Mutations in a minibinder against a Cyclobacteriaceae PIN domain protein

The target was a predicted nucleic acid-binding protein from Cyclobacteriaceae that contains a PIN domain.

Target sequence: MNRILFDANVLLDFFLERNSQPEKIEKLFDLVDDKKIEGFVTLSILQICSYYLTRAKGLVVTKGILEMVILKFQLLQGSRKTVLNALKSDQQDIEDAIHYFIALENEMDAIVTLDKEFLRLSSPYLPIYSPINLLAKLS

Starting binder sequence: MMTHRELLNLIRGIDNNPDDAEAIALLGQIARAFGISDRLFRASVPDLLPRNARARRRRDRDRGRN

Predicted starting complex, target first:
């Protein structure tokens, strides 16, 4: 368990401090900073973060946040096949399905998210954890 | 090298700082750390001031100004 895709809501809860139990998310970022896990994001996750962070914190702080994230996290890319596989799946949330297949095709060990609907996509092939459950798995 | 916790602490110092000059200096520290231009930094300073108004009012209350 080493290669983890971070959903946008995990990054947003960290930087906007909107989670009531922030210590678990903070520990995950410590693990990425210390290179004890490899954190991954997609370009669309960065675009989502850019929108909300700029509205909340302004452009300078947001540019600093996004540069820190891209310096410490790796970028995942999908392909035409990724999108076609997601669209052929039974998932009603197309964005979650696309991220699921991007993570699967890029050999992620897990996805971390706070979204309960995204957590339900968890499978033996690609587990999806909350921050609390991921930390329990890593220990 | 800066960590995510260290960056969050700088951001906290900006958002909760009743001293405008200190908040602007912390924003400048972020701009310098990430190579953000002086022009963009200066353009961002007016946006900063409304966010610190709540912190300034709280400090004034705590010092007995109400």
């Amino acid at each position: 368990m080493n290669r983890i895709l971070f959903d946008a809501n995990v990054l947003l809860d960290f930087f906007l401090e909107r989670n009531s139990q922030p210590e678990k998310i903070e520990k995950l970022f410590d693990l990425v900073d210390d290179k004890k896990i490899e954190g991954f994001v997609t370009l669309s996750i960065l675009q989502i973060c850019s929108y909300y962070l700029t509205r909340a914190k302004g452009l300078v702080v947001t540019k600093g946040i996004l540069e820190m994230v891209i310096l410490k996290f790796q970028l995942l890319q999908g392909s035409r096949k990724t999108v076609l596989n997601a669209l052929k799946s039974d998932q009603q949330d197309i964005e979650d399905a696309i991220h699921y297949f991007i993570a699967l095709e890029n050999e992620m060990d897990a996805i971390v998210t706070l979204d309960k609907e995204f957590l339900r996509l968890s499978s033996p092939y690609l587990p999806i954890y909350s921050p609390i459950n991921l930390l329990a798995k890593l220990s | 090298m800066m960590t995510h916790r260290e960056l969050l602490n700088l951001i906290r110092g900006i958002d909760n700082n009743p001293d405008d000059a200190e908040a602007i200096a912390l924003l400048g520290q972020i701009a310098r750390a990430f190579g953000i231009s002086d022009r963009l930094f200066r353009a961002s300073v007016p946006d900063l001031l409304p966010r610190n108004a709540r912190a300034r009012r709280r400090r004034d209350r705590d010092r007995g100004r109400n």

Every structure and binding outcome described here was computed, and none was measured.

The first mutant combined M2->F and L40->F. The binder's M2, in the N-terminal loop, lay against target M68 and made a backbone hydrogen bond to K72, while L40 in helix 3 rested on target L59 and K63. Given these mutations, the model expected greatly diminished binding. It could not place the mutant reliably on the target. Either ring may have been too bulky, but their effects could not be separated.

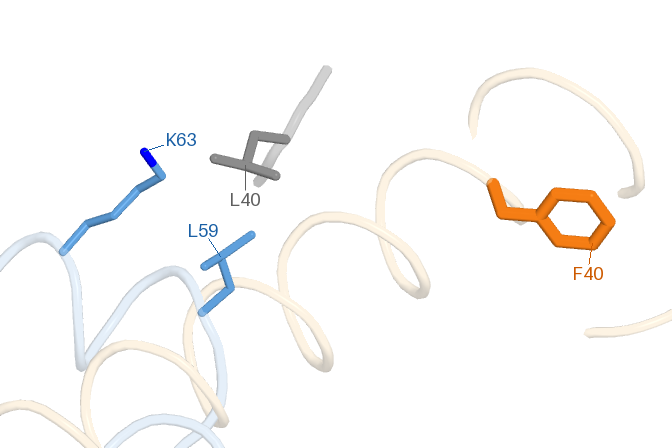
L40->F laid onto the parent's pose near target L59 and K63, with the old side chain gray, the new one orange and target residues blue. Only one of the repeated predictions is pictured each time, with dashes for its possible hydrogen bonds; the text follows the consensus of the predictions, so the two can differ.

Next came D15->E and F34->Y. In the binder's helix 1, D15 formed a salt bridge with target K57, and in helix 2, F34 covered target G64, E67 and M68. This pair worsened predicted binding severely. No dependable complex emerged to show whether the longer acid or the added hydroxyl was responsible, conservative though both changes were.

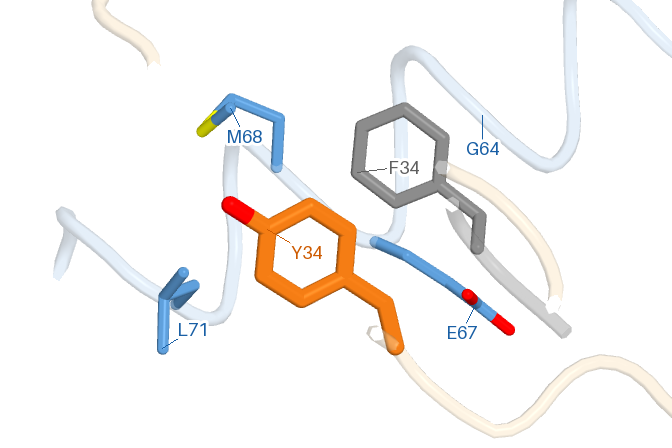
F34->Y beside target G64, E67, M68 and L71.

F34->L alone removed the ring that lay over target G64, E67 and M68. With leucine installed, the binder was predicted to be far inferior. Its position on the target was uncertain. Glycine leaves a shallow spot on a helix, and a broad, flat ring probably covered target G64 better than a smaller, branched side chain could.

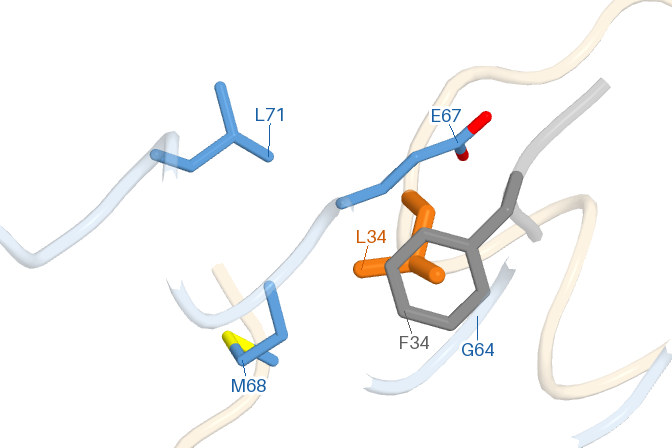
F34->L beside target G64, E67, M68 and L71.

D15->A took away the carboxylate that paired with target K57. With this mutation included, the binder was expected to underperform the parent sequence by a wide margin. The model found no convincing placement. Since alanine is usually comfortable in a helix, the lost salt bridge was a likelier cause than damage to the fold.

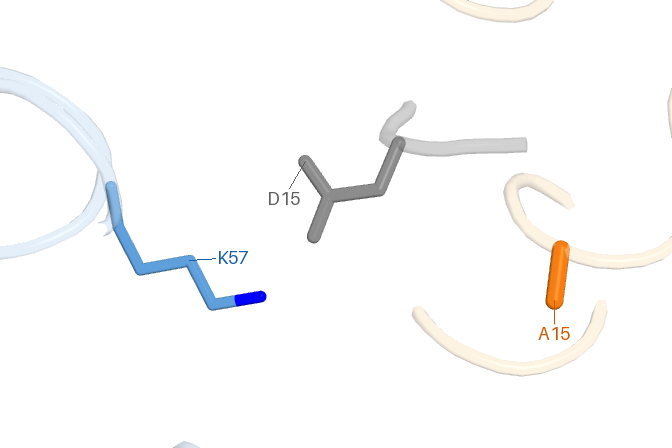
D15->A laid onto the parent's pose, with target K57.

R12->A was then paired with R51->L. The binder's R12 reached from helix 1 to form salt bridges with target E17 and E26, whereas R51 in helix 3 only grazed target A56, K57 and G58. The mutant was predicted to bind much less avidly than the parent sequence. It yielded no reliable structure of the complex. Losing the salt bridges was a plausible cause, though R51->L may have contributed.

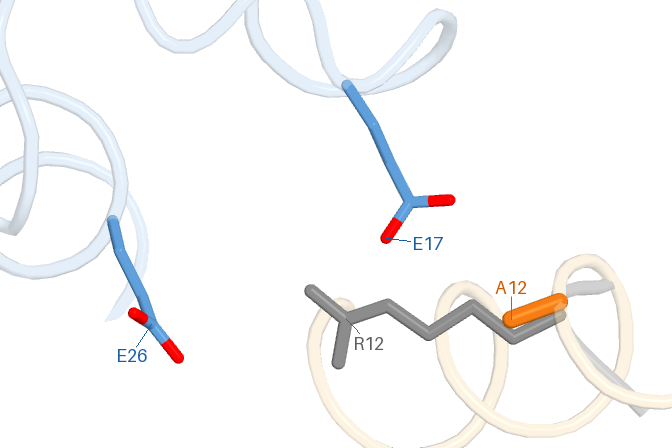
R12->A with target E17 and E26.

T3->L changed the loop residue just before helix 1, which leaned on target D33. Benchmarked against the parent sequence, this mutant ranked far lower for predicted binding. Its contacts could not be assigned with confidence. A small polar side chain may have suited the neighboring target aspartate, or the start of the binder's helix, better than leucine did.

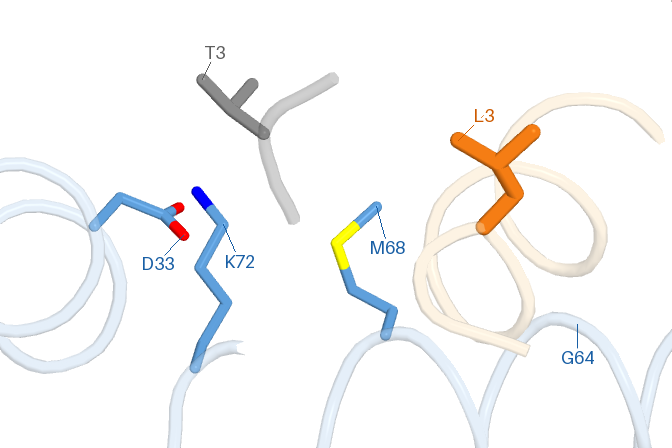
T3->L laid onto the parent's pose, with target D33, G64, M68 and K72.

M2->L and T3->H together altered the same loop, where methionine had touched target M68 and K72, and threonine target D33. Given both, the model expected diminished binding. The binder's H3 hydrogen-bonded to target D33, but L2 only brushed target M68 and lost the backbone bond to K72. Binder H4 gained a hydrogen bond to target D30 while giving up packing on F15 and D33 and its backbone bond to D33. The new polar contacts apparently did not repay the loosened packing.

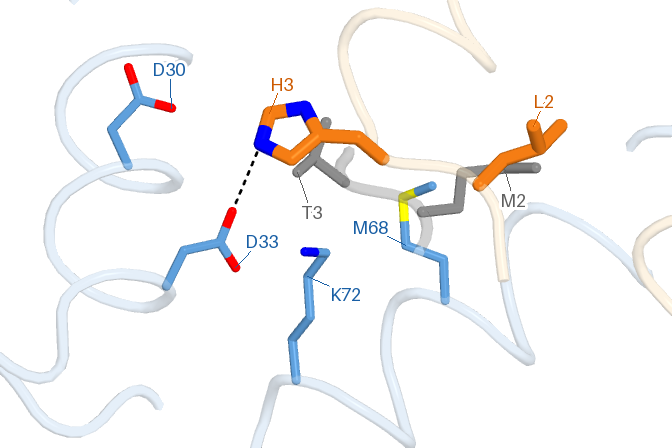
T3->H and M2->L among target D30, D33, M68 and K72.

The next mutant carried H4->M and Q29->R. The binder's H4, at the start of helix 1, sat among target F14, F15, F29, M68, K72 and F73 and hydrogen-bonded to D33. Q29, in helix 2, had no persistent target contact. Together the mutations worsened predicted binding. Without a trustworthy pose, this mutant alone could not show which was at fault.

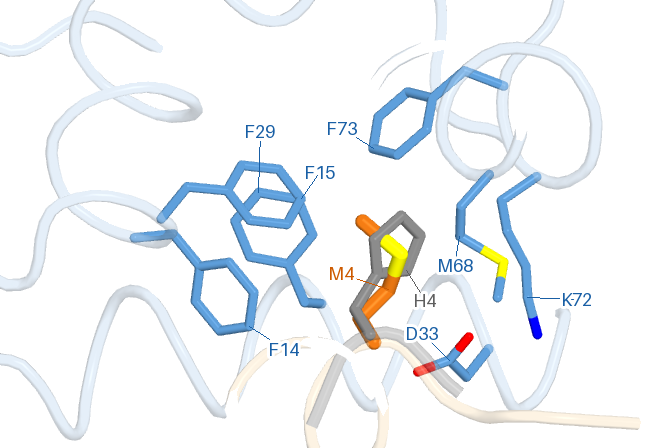
H4->M among target F14, F15, F29, D33, M68, K72 and F73.

H4->M was also made by itself, replacing the histidine in that largely aromatic pocket. With only methionine installed, the binder was predicted to be far superior, and it became the parent sequence. M4 kept the pocket contacts and the backbone bond to target D33, lost the side-chain hydrogen bond, and additionally reached target V32. Binder D15 now also packed against target K57. A flexible, nonpolar side chain probably suited the phenylalanine lining better than an imidazole, which is costly to strip of water. The comparison also implicated Q29->R in the preceding loss, for reasons the contacts did not reveal.

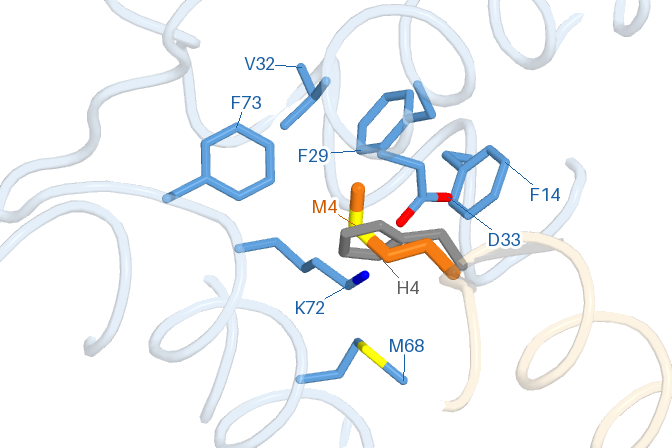
H4->M among target F14, F29, V32, D33, M68, K72 and F73.

D38->E and P50->R changed helix 3 residues that made no lasting contact with the target. With both included, the binder was expected to outbind the parent sequence, and both were carried forward. Neither new residue engaged the target steadily, so contacts did not explain the gain. Replacing a proline might have steadied the helix, but neither mutation was tested alone.

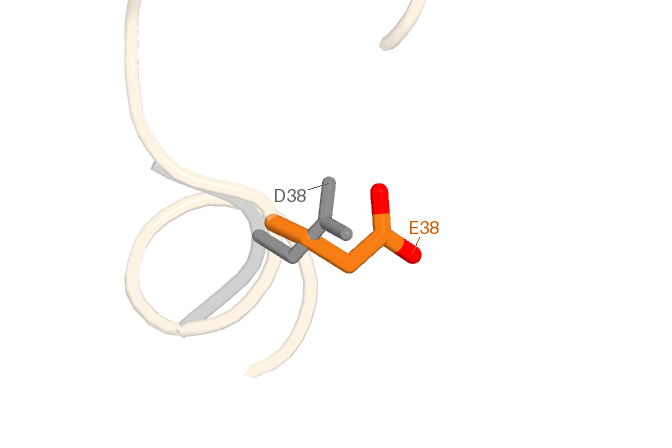
D38->E, with no target residue near enough to draw.

L40->D and A43->E added acids to helix 3, where L40 had rested on target L59 and K63 and A43 had no regular partner. The mutant was predicted to bind about as well as the parent sequence and was not kept. D40 still touched target L59 and formed a salt bridge with K63, while binder E43 stayed unengaged. The charge pair may have compensated for lost hydrophobic packing.

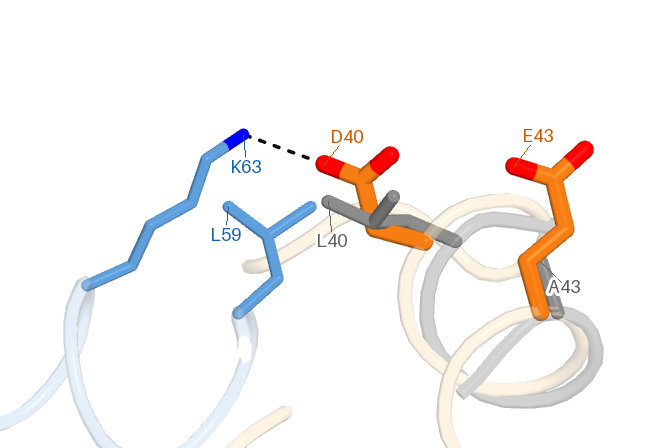
L40->D and A43->E with target L59 and K63.

S37->P altered the loop before helix 3, at a serine with no consistent target contact. Benchmarked against the parent sequence, it ranked about equally for predicted binding, and serine was retained. Proline made no steady contact either, and the loop seemed to tolerate its rigidity.

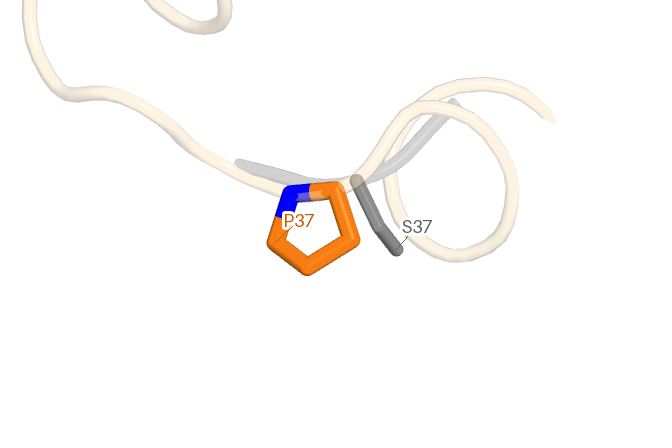
S37->P, with no target residue close enough to show.

N17->T, in the loop after helix 1, came with N52->R in helix 3. Neither asparagine had held on to the target. Given these mutations, the model expected improved binding, and the mutant became the parent sequence. The new residues also lacked steady contacts, but binder R51 exchanged a hydrogen bond to the backbone of target K57 for bonds to the backbones of T54 and R55. This may have seated helix 3 better, although neither mutation could be credited individually.

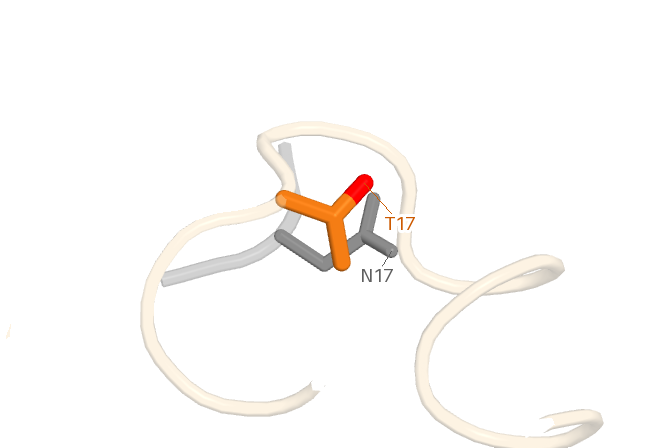
N17->T, with no target residue within drawing range.

T3->I and R12->Y replaced the threonine on target D33 and the arginine bridging target E17 and E26. This combination weakened predicted binding. I3 still lay against target D33, whereas Y12 merely skimmed target E17 and made no salt bridges. The lost charge seemed the simplest explanation, but the earlier T3->L result left isoleucine under suspicion too.

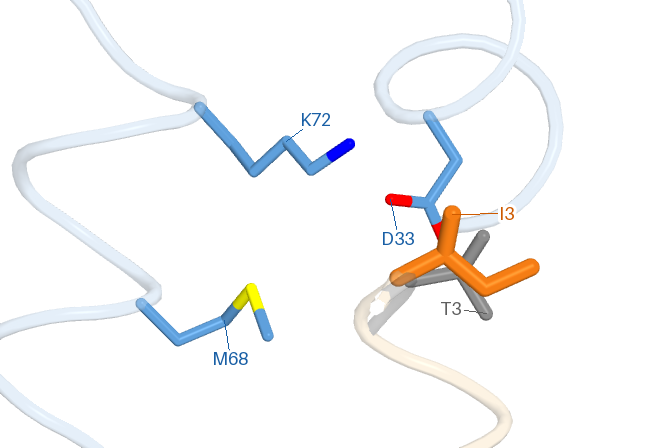
T3->I with target D33, M68 and K72.

M4->G and S44->L changed the methionine in the aromatic pocket and a helix 3 serine that scarcely reached target L59 and V60. With these installed, the binder was predicted to be far inferior. L44 did settle against both those residues, but G4 retained only the backbone bond to target D33. Binder M2 and L7 also came away from target M68, and binder R5 stopped packing on target E26. Emptying the pocket probably cost far more than the leucine could return.

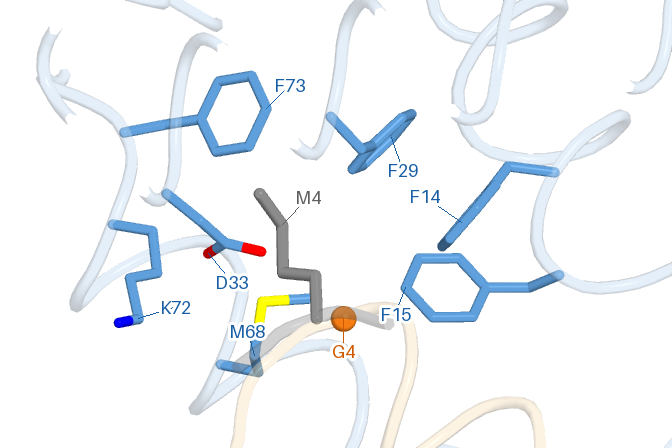
M4->G among target F14, F15, F29, D33, M68, K72 and F73.

R5->Y was combined with L27->F. In helix 1, R5 had formed salt bridges with target E26 and D30, and in helix 2, L27 had touched target V60. With both mutations included, the binder was expected to underperform the parent sequence. Y5 lay against target E26 without the salt bridges, while F27 contacted target V60 and V61. Lost charge pairing probably outweighed the extra packing, though the larger ring at position 27 might itself have been unfavorable.

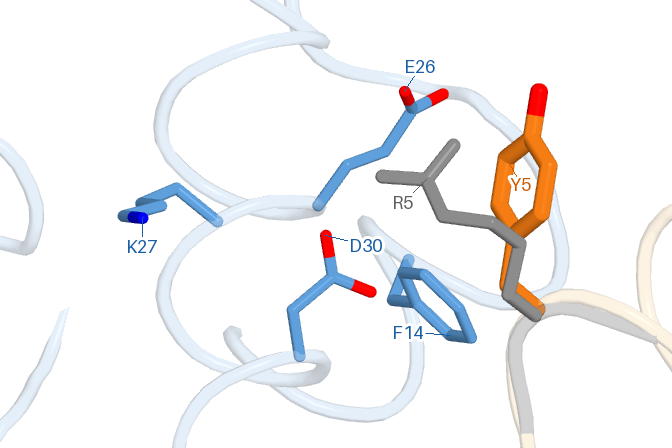
R5->Y with target F14, E26, K27 and D30.

L8->E was tested alongside F34->Y. The binder's L8, in helix 1, had nestled against target F14, F15, E17 and E26, and F34 against target G64, E67 and M68. The mutant was predicted to bind less avidly than the parent sequence. Y34 kept the same neighbors, and E8 stayed on target F14 and F15 while forming a salt bridge with R18. However, binder M4 lost target F14 and V32, and binder R12 lost its bridge to target E17 and sat near the like charge of target R18. A carboxylate beside the aromatic pocket plausibly disturbed helix 1, although tyrosine could not be cleared.

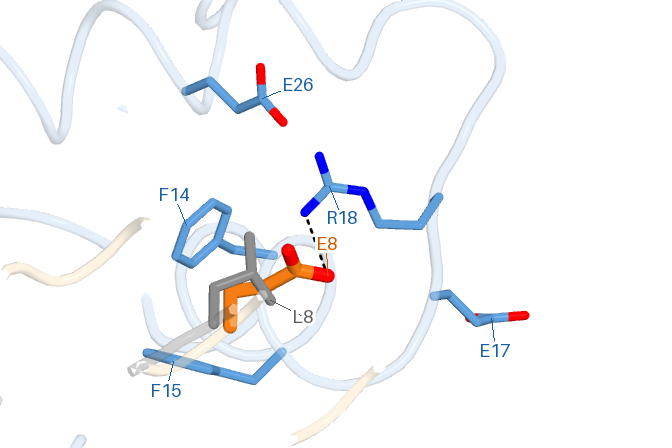
L8->E with target F14, F15, E17, R18 and E26.

R12->K and D47->S changed the arginine bridging target E17 and E26 and a helix 3 aspartate that grazed target G58. Benchmarked against the parent sequence, the mutant ranked about equally for predicted binding and was set aside. K12 bridged only target E17, and S47 had no steady contact. Binder R5 lost its packing on target E26, and binder R51 returned from the backbones of target T54 and R55 to that of K57. A positive charge paired with target E17 thus appeared sufficient at position 12, and the exact partners of R51 seemed to matter little.

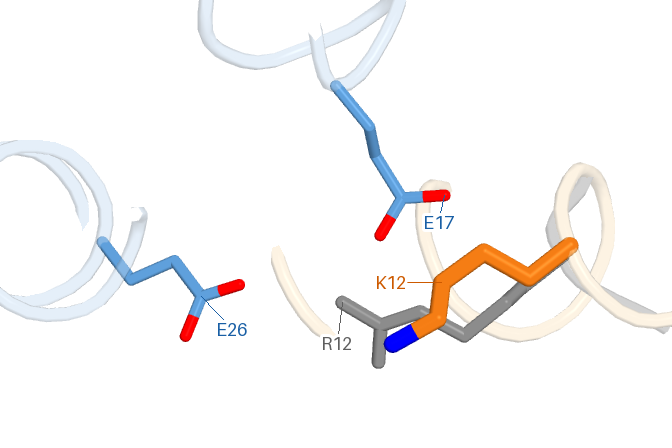
R12->K with target E17 and E26.

The best design overall carried H4->M, N17->T, D38->E, P50->R and N52->R. It was predicted to bind far better than the starting binder, with a confidently modelled interface.

Final binder sequence: MMTMRELLNLIRGIDNTPDDAEAIALLGQIARAFGISERLFRASVPDLLRRRARARRRRDRDRGRN

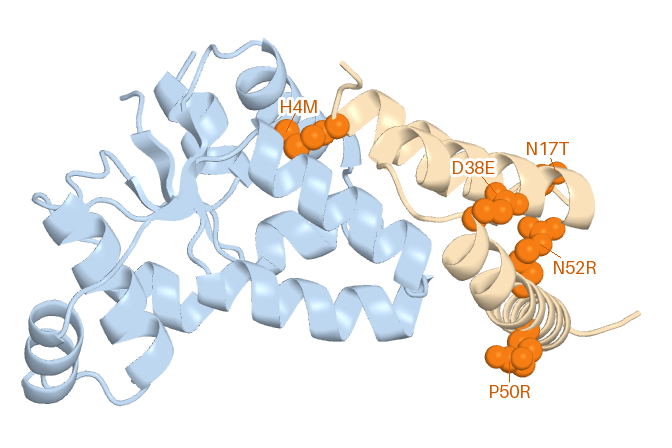
The whole final complex, with the target pale blue, the binder pale orange and side chains that differ from the start as orange spheres.

Taken together, the predictions favored a binder anchored by helix 1, with methionine at position 4 filling the pocket lined by target F14, F15, F29, V32, M68 and F73. Nonpolar binder residues L7, L8 and I11 extended that surface, though L7 and I11 were never varied. Around it, the predictions favored complementary charges: arginine at position 5 for target E26 and D30, arginine or lysine at 12 for target E17, and aspartate at 15 for target K57. They also preferred phenylalanine at 34 over target G64, and threonine at 3 beside target D33. Position 40 accepted leucine or aspartate, and paired mutations outside the interface brought further predicted gains.

The clearest things to avoid, each tested alone, were leucine at binder position 3 or 34 and alanine at 15, while arginine at 29 was disfavored by direct comparison. With less certainty, because the mutations came in pairs, the predictions also argued against emptying the pocket at position 4, placing an acid at 8, or removing the positive charge at 5 or 12.